The target is a DUF4907 domain-containing protein from Chitinophaga, possibly just one domain of it. Its binding site is made mostly of loops and strands, where hydrophobic side chains lie alongside positively charged ones.

Target sequence: MRKLCLSAAVVLILLACRRQSILRLTTEQTQHGWAYRITKKGEPLIYQENIPAIPGFHPFRSREDAQRTGQLVLSKLENRKWPSLSIREVDSLQLTR

The starting design is a 63-residue minibinder: QPLSEEDREFLEEIKGDPNIAFNFGPINGRNFLKWIAEEFPNLAKSEEFQELKKELLKIFESQ

Predicted starting complex, target first:
Amino acid sequence: MRKLCLSAAVVLILLACRRQSILRLTTEQTQHGWAYRITKKGEPLIYQENIPAIPGFHPFRSREDAQRTGQLVLSKLENRKWPSLSIREVDSLQLTR
Amino acid sequence: QPLSEEDREFLEEIKGDPNIAFNFGPINGRNFLKWIAEEFPNLAKSEEFQELKKELLKIFESQ
Repeated sequence: MRKLCLSAAVVLILLACRRQSILRLTTEQTQHGWAYRITKKGEPLIYQENIPAIPGFHPFRSREDAQRTGQLVLSKLENRKWPSLSIREVDSLQLTR
Repeated sequence: QPLSEEDREFLEEIKGDPNIAFNFGPINGRNFLKWIAEEFPNLAKSEEFQELKKELLKIFESQ
């Protein structure tokens, strides 16, 4: 009975890891700054060159800014939330303007 | 099929978002609609979402 319970726990852990690995975040340099890209199973889902939630042209000024922003959006996707950021959330990232 | 609490919360998040155009950049909304259908299949089939989808497509295609 202990061997069967351990096998079931390993299966559940592998399924959880597989689910989480289907979304992928990368960052890349652009003509004007930096962007983040999120894919699901290799297919495009989100590409963003600008600080979200504010109007106008506001490219990410560093890879780190694009990465931190993309990580928050990724977290929303992983929790099955609508992946939009509010101005308050963007302010919390302390991005270089 | 009745919408779950999670489906209704997600629908209301979309409806309440004033920043859809600013948040998603040039990646088209068709990828989002596919993602919604995969993650929220009952919501994606609902009449409530079909009406909202028309509005989302206008926003996504005006970019």

The binder's first helix and the following loop gather around target Trp82. Its second helix covers target Leu45 and Ile46 and forms salt bridges with target Lys40 and Arg80. All structures and binding effects here are computed, not measured, and may be mistaken. Each step mutates the current lead, the best binder so far.

The first step changes Ile14 to Met, and the variant is predicted to bind better. Both side chains reach from the first helix to target Trp82, but flexible methionine may fit the ring more comfortably in this setting. Binder Glu9 also gains a salt bridge with target Lys81. This variant becomes the current lead.

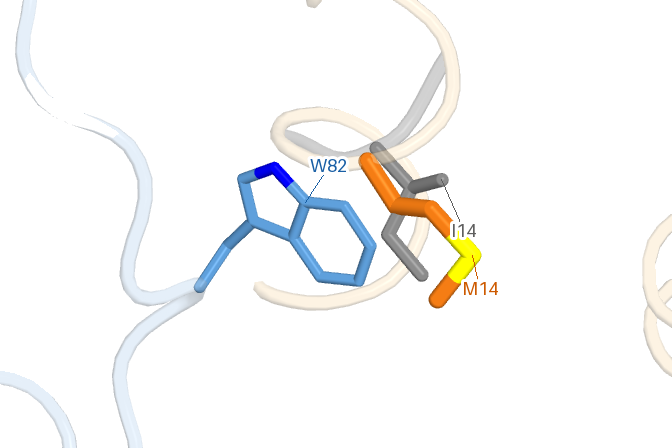
Ile14 to Met beside target Trp82, with the old side chain gray, the new one orange and target residues blue. In every panel, a dashed line is a polar contact in that particular model; the discussion ignores those that don't recur across predictions.

Mutating Asn23 to Leu together with Phe40 to Asn makes predicted binding far worse. In the lead, these loop residues have different jobs: Asn23 hydrogen-bonds to target Ser84 and the Ala53 backbone, while Phe40 rests against target Arg80. Leucine's side chain cannot make such bonds, but the variant cannot be placed reliably on the target, so the cause is uncertain.

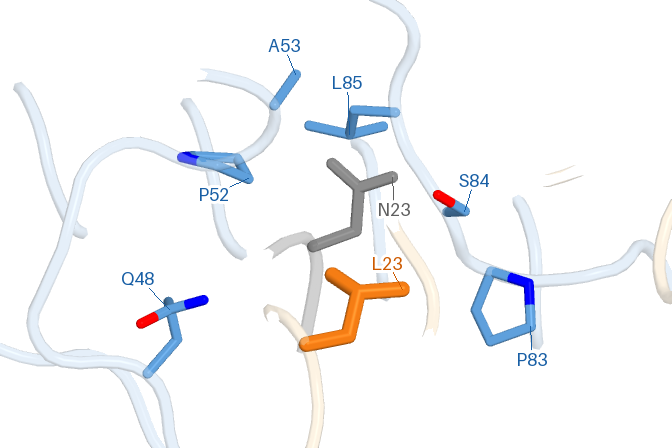
Asn23 to Leu, overlaid on the earlier design's pose, near target Ala53 and Ser84.

With Phe10 to Met, the design is predicted to bind worse. Either residue touches target Lys81 and Trp82 from the first helix, so the local contacts offer little explanation. Farther away, binder Phe24 and Ile27 lose their hold on target Ile46.

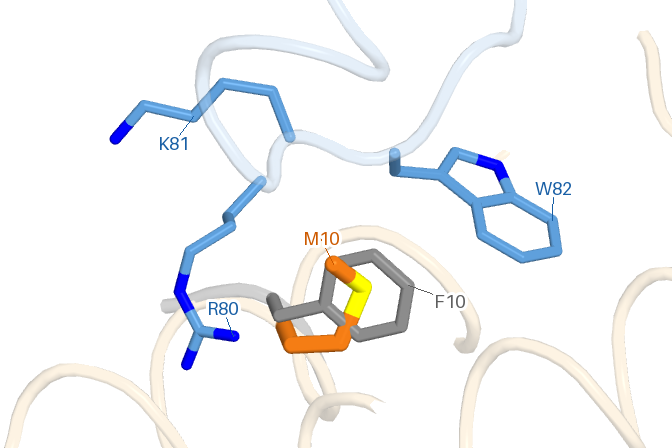
Phe10 to Met beside target Arg80, Lys81 and Trp82.

The next step pairs Asn23 to Tyr with Pro26 to Val and is predicted to bind worse. Tyrosine gives up the hydrogen bonds to target Ala53 and Ser84 and bonds to the target's Leu85 backbone instead. In the second helix, valine replaces proline's packing against target Tyr47 with a backbone hydrogen bond. This step alone cannot separate their effects.

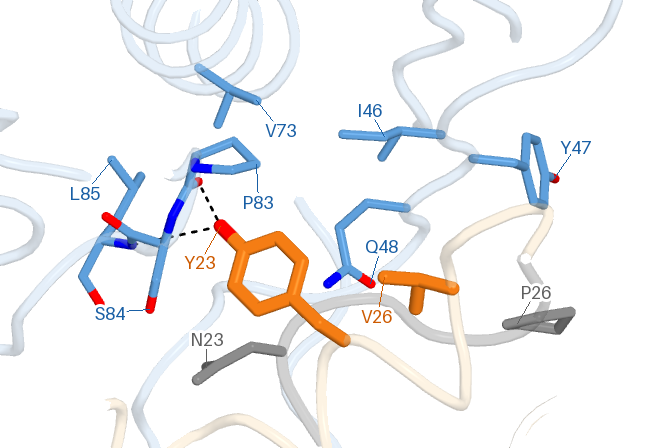
Asn23 to Tyr and Pro26 to Val near target Tyr47, Ser84 and Leu85, with the old binder overlaid on the new pose.

When Asn23 to Tyr comes with Trp35 to Leu, predicted binding is far worse. Tyrosine lies against target Pro52 and Ser84 without asparagine's hydrogen bonds. Binder Trp35 spans target Lys40, Leu45 and Leu77 from the second helix, whereas the smaller leucine reaches only Leu45. Both losses may contribute.

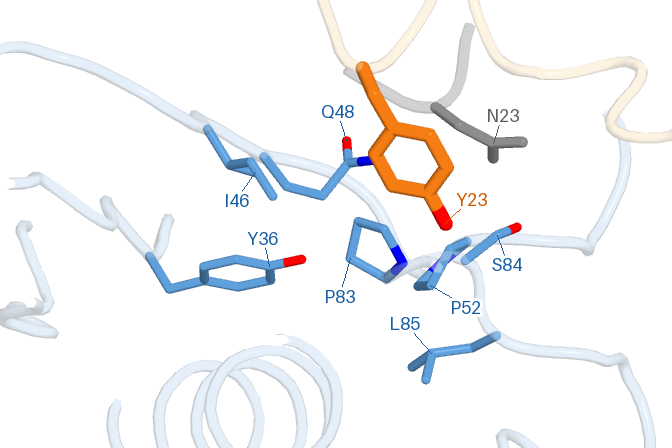
Asn23 to Tyr near target Pro52 and Ser84, with the old binder overlaid on the new pose.

A variant combining Phe10 to Tyr and Phe24 to Gln is predicted to bind worse. Tyrosine keeps the contacts with target Lys81 and Trp82. In the binder's loop, Phe24 nestles among target Ile46, Trp82, Pro83 and Ser84, while glutamine touches target Val73 and hydrogen-bonds to target Tyr36 and the Pro83 backbone. These polar bonds may not repay the loss of a well-packed ring.

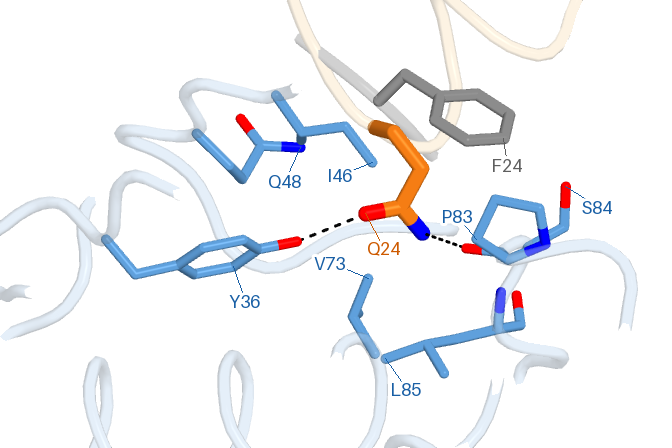
Phe24 to Gln among target Tyr36, Ile46, Val73 and Pro83.

Changing Asp17 to Tyr and Phe40 to Tyr gives a design predicted to bind far worse. The loop residue Asp17 hydrogen-bonds to target Trp82 and Ser84, and its bulky replacement finds no lasting contact. Binder Tyr40 stays against target Arg80 and adds a bond to its backbone. Losing the aspartate seems the likelier cause, though it is not tested alone.

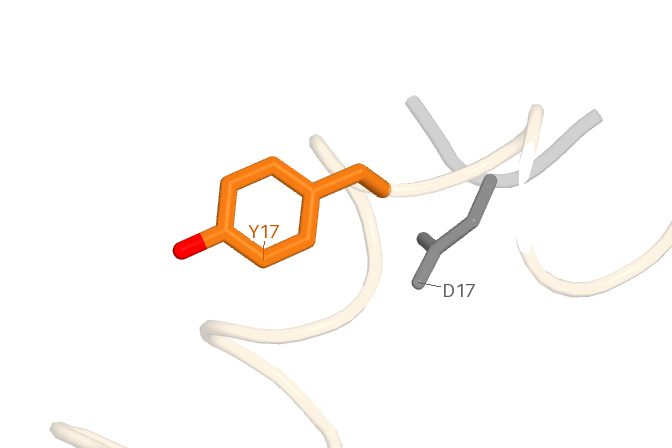
Asp17 to Tyr, with the old binder overlaid on the new pose.

Glu39 to Gln, in the second helix, leaves predicted binding about the same. The neutral amide loses the salt bridge to target Arg80 but still lies against that residue and keeps the backbone hydrogen bond. This particular charge therefore appears dispensable.

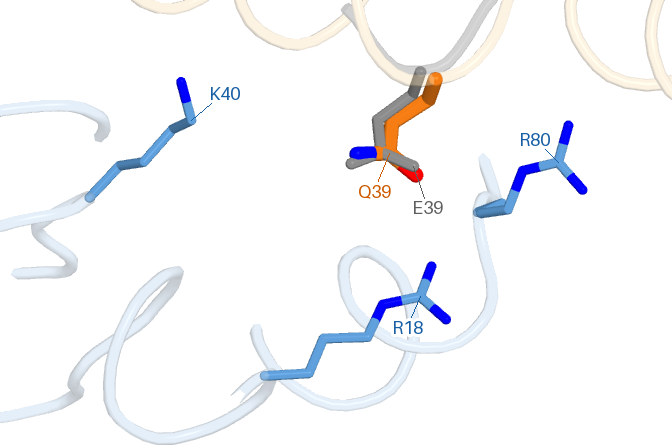
Glu39 to Gln near target Lys40 and Arg80.

On its own, Pro26 to Val is predicted to bind about as well as the lead. Valine preserves the packing against target Tyr47 and, having the amide hydrogen that proline lacks, adds a backbone hydrogen bond. The neutral result points to Asn23 to Tyr as the likely liability in their earlier pairing.

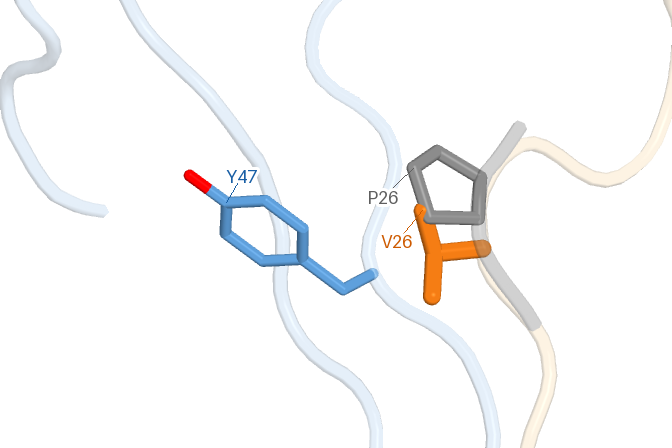
Pro26 to Val beside target Tyr47.

Next comes Phe32 to Ile, which is predicted to bind better. This second-helix position keeps target Trp82 and Pro83 as partners and trades target Leu45 for Ile46. A compact, branched side chain may sit more easily between the target's strand and loop. The current lead now carries Met14 and Ile32.

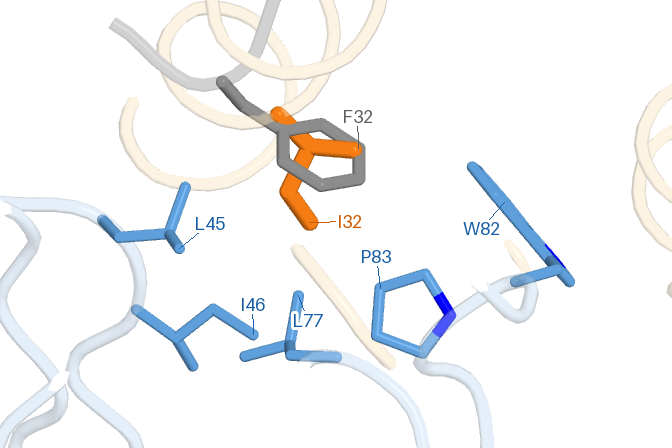
Phe32 to Ile among target Leu45, Ile46, Trp82 and Pro83.

Asn31 to Trp makes little difference to predicted binding. The large ring keeps this second-helix position against target Pro44 and Leu45 and extends to Ile46. Meanwhile binder Trp35 loses contact with target Arg80, which may offset the added packing.

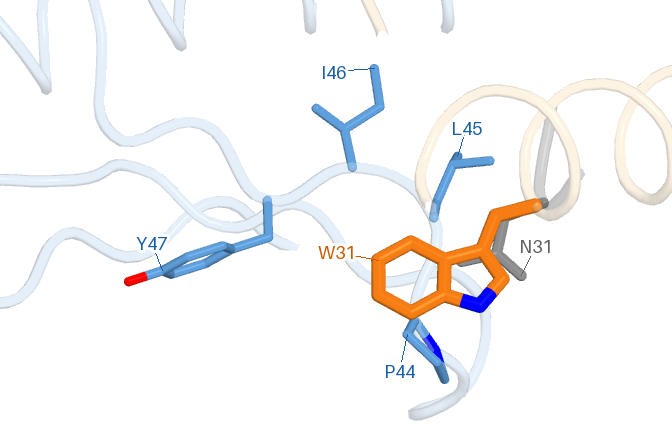
Asn31 to Trp beside target Pro44, Leu45 and Ile46.

After Glu38 to Pro, predicted binding is essentially unchanged. The salt bridge to target Lys40 disappears, and proline only grazes that residue. Although proline often disrupts helices, this spot in the second helix seems to tolerate both it and the lost charge.

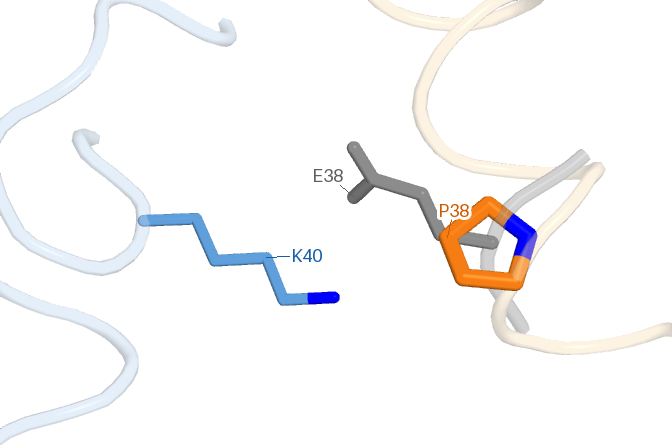
Glu38 to Pro near target Lys40.

The Phe40 to Trp variant is predicted to bind much like the lead. Either ring leans on target Arg80, as aromatic faces often do with arginine, and the larger one finds no additional partner.

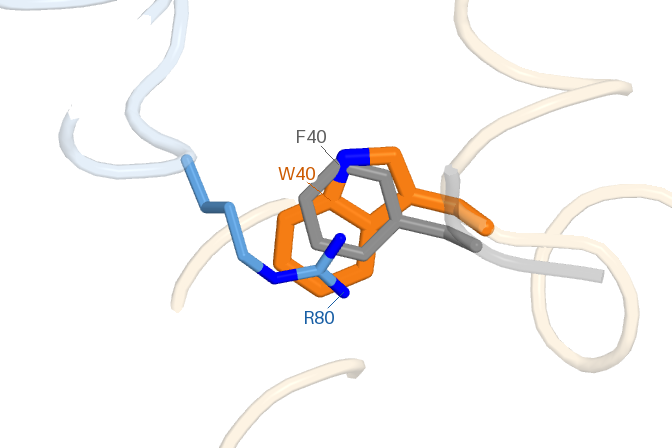
Phe40 to Trp beside target Arg80.

Mutating Phe22 to Met, in the binder's loop, leaves predicted binding about level. Phenylalanine touches target Pro55 in this lead, and methionine also reaches target Ala53 and Ile54. The broader contact brings no evident benefit, and the lead keeps Phe22.

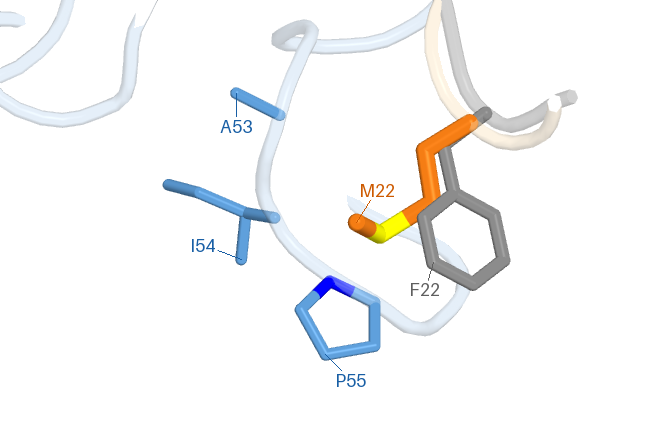
Phe22 to Met beside target Ala53, Ile54 and Pro55.

The following step combines Phe10 to Met with Met14 to Ile and is predicted to bind better. Both positions keep target Trp82 as a partner, Met10 still touches target Lys81, and binder Phe22 gains a backbone hydrogen bond with target Ala53. Earlier, with Phe32 present, Met10 and Ile14 were each the less favored choice, so the side chains sharing target Trp82 probably depend on one another for fit. The current lead now has Met10, Ile14 and Ile32.

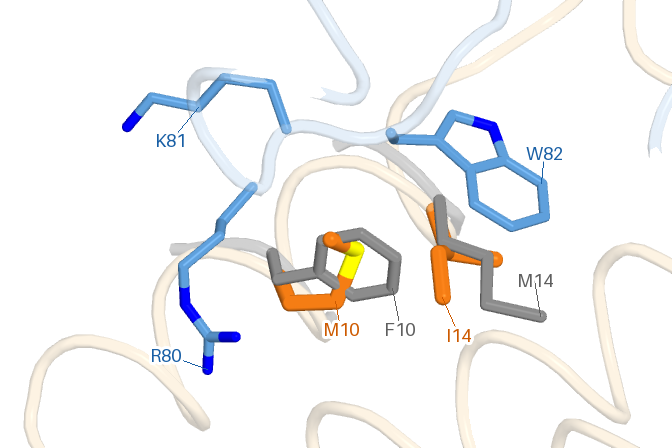
Phe10 to Met and Met14 to Ile near target Lys81 and Trp82.

Ile14 to Phe together with Ile32 to Phe is predicted to bind far worse. Both rings touch target Trp82, but position 32 loses target Leu45 and Ile46. Binder Glu13 and Phe22 also lose their hydrogen bonds to the target backbone, suggesting that the combined bulk displaces neighboring parts of the interface.

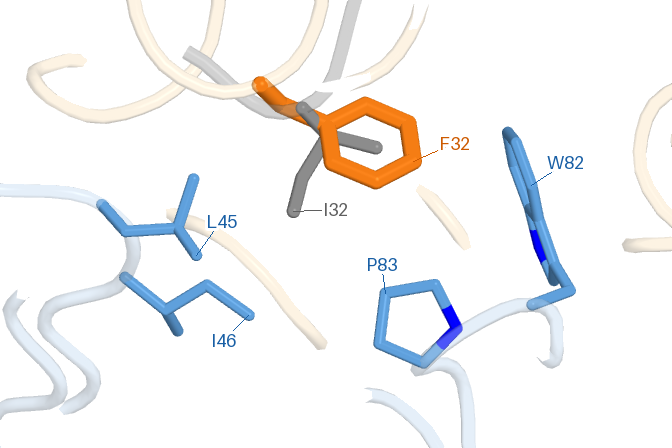
Ile32 to Phe among target Leu45, Ile46, Trp82 and Pro83.

With Ile14 to Leu, predicted binding is worse. Leucine still meets target Trp82, but binder Ile32 slips away from target Leu45. Since the two isomers are the same size, the difference plausibly comes from where the side chain branches.

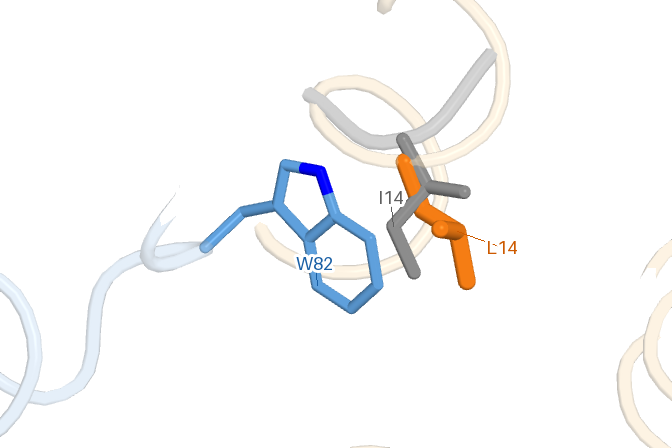
Ile14 to Leu beside target Trp82.

Changing Asn28 to Gly yields a variant predicted to bind worse. Asparagine lies against target Ile46 and hydrogen-bonds to the target's Tyr47 backbone, whereas glycine only brushes target Leu45. Besides removing those contacts, glycine may loosen the second helix.

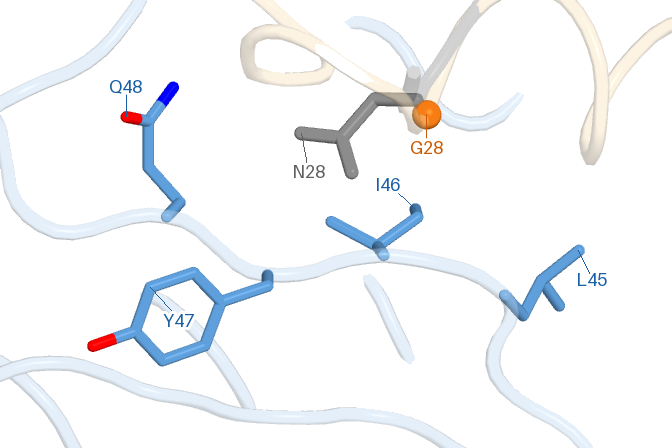
Asn28 to Gly near target Leu45, Ile46 and Tyr47.

The best design overall differs from the start by Phe10 to Met and Phe32 to Ile, with position 14 back at isoleucine. It is predicted to bind far better than the start, and its interface is modelled with confidence.

Final sequence: QPLSEEDREMLEEIKGDPNIAFNFGPINGRNILKWIAEEFPNLAKSEEFQELKKELLKIFESQ

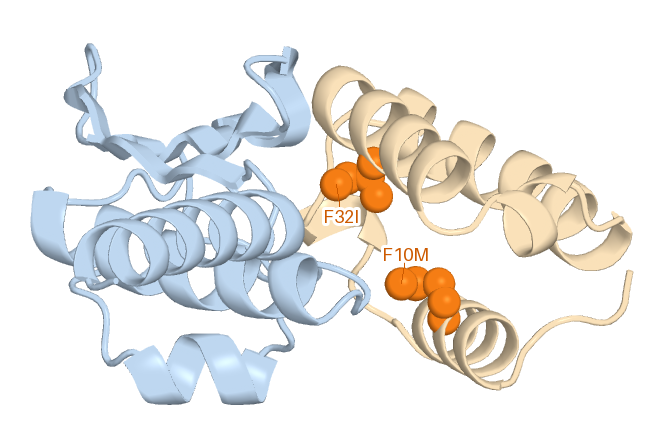
The final complex, with the target pale blue, the binder pale orange and side chains that differ from the start as orange spheres.

For this target, the predictions favor a closely fitted hydrophobic shell around its Trp82. The best combination tried is binder Met10, Ile14 and Ile32, with Ile32 also reaching target Leu45 and Ile46. These positions are best chosen together. The predictions also favor Asn28 for its bond to the target strand. On the less direct evidence of paired mutations, they favor aromatic Phe24 and Trp35 for broad packing, and short, polar Asp17 and Asn23 for hydrogen bonds around target Ser84.

Binder positions 22, 26, 31, 38, 39 and 40 each accept a substitution with little predicted effect, so neither added contact nor any one salt bridge there appears decisive. The changes to avoid are leucine at 14 in the final setting, phenylalanine at both 14 and 32, glycine at 28 and, more tentatively, bulkier residues at 17 or 23 and loss of the rings at 24 or 35.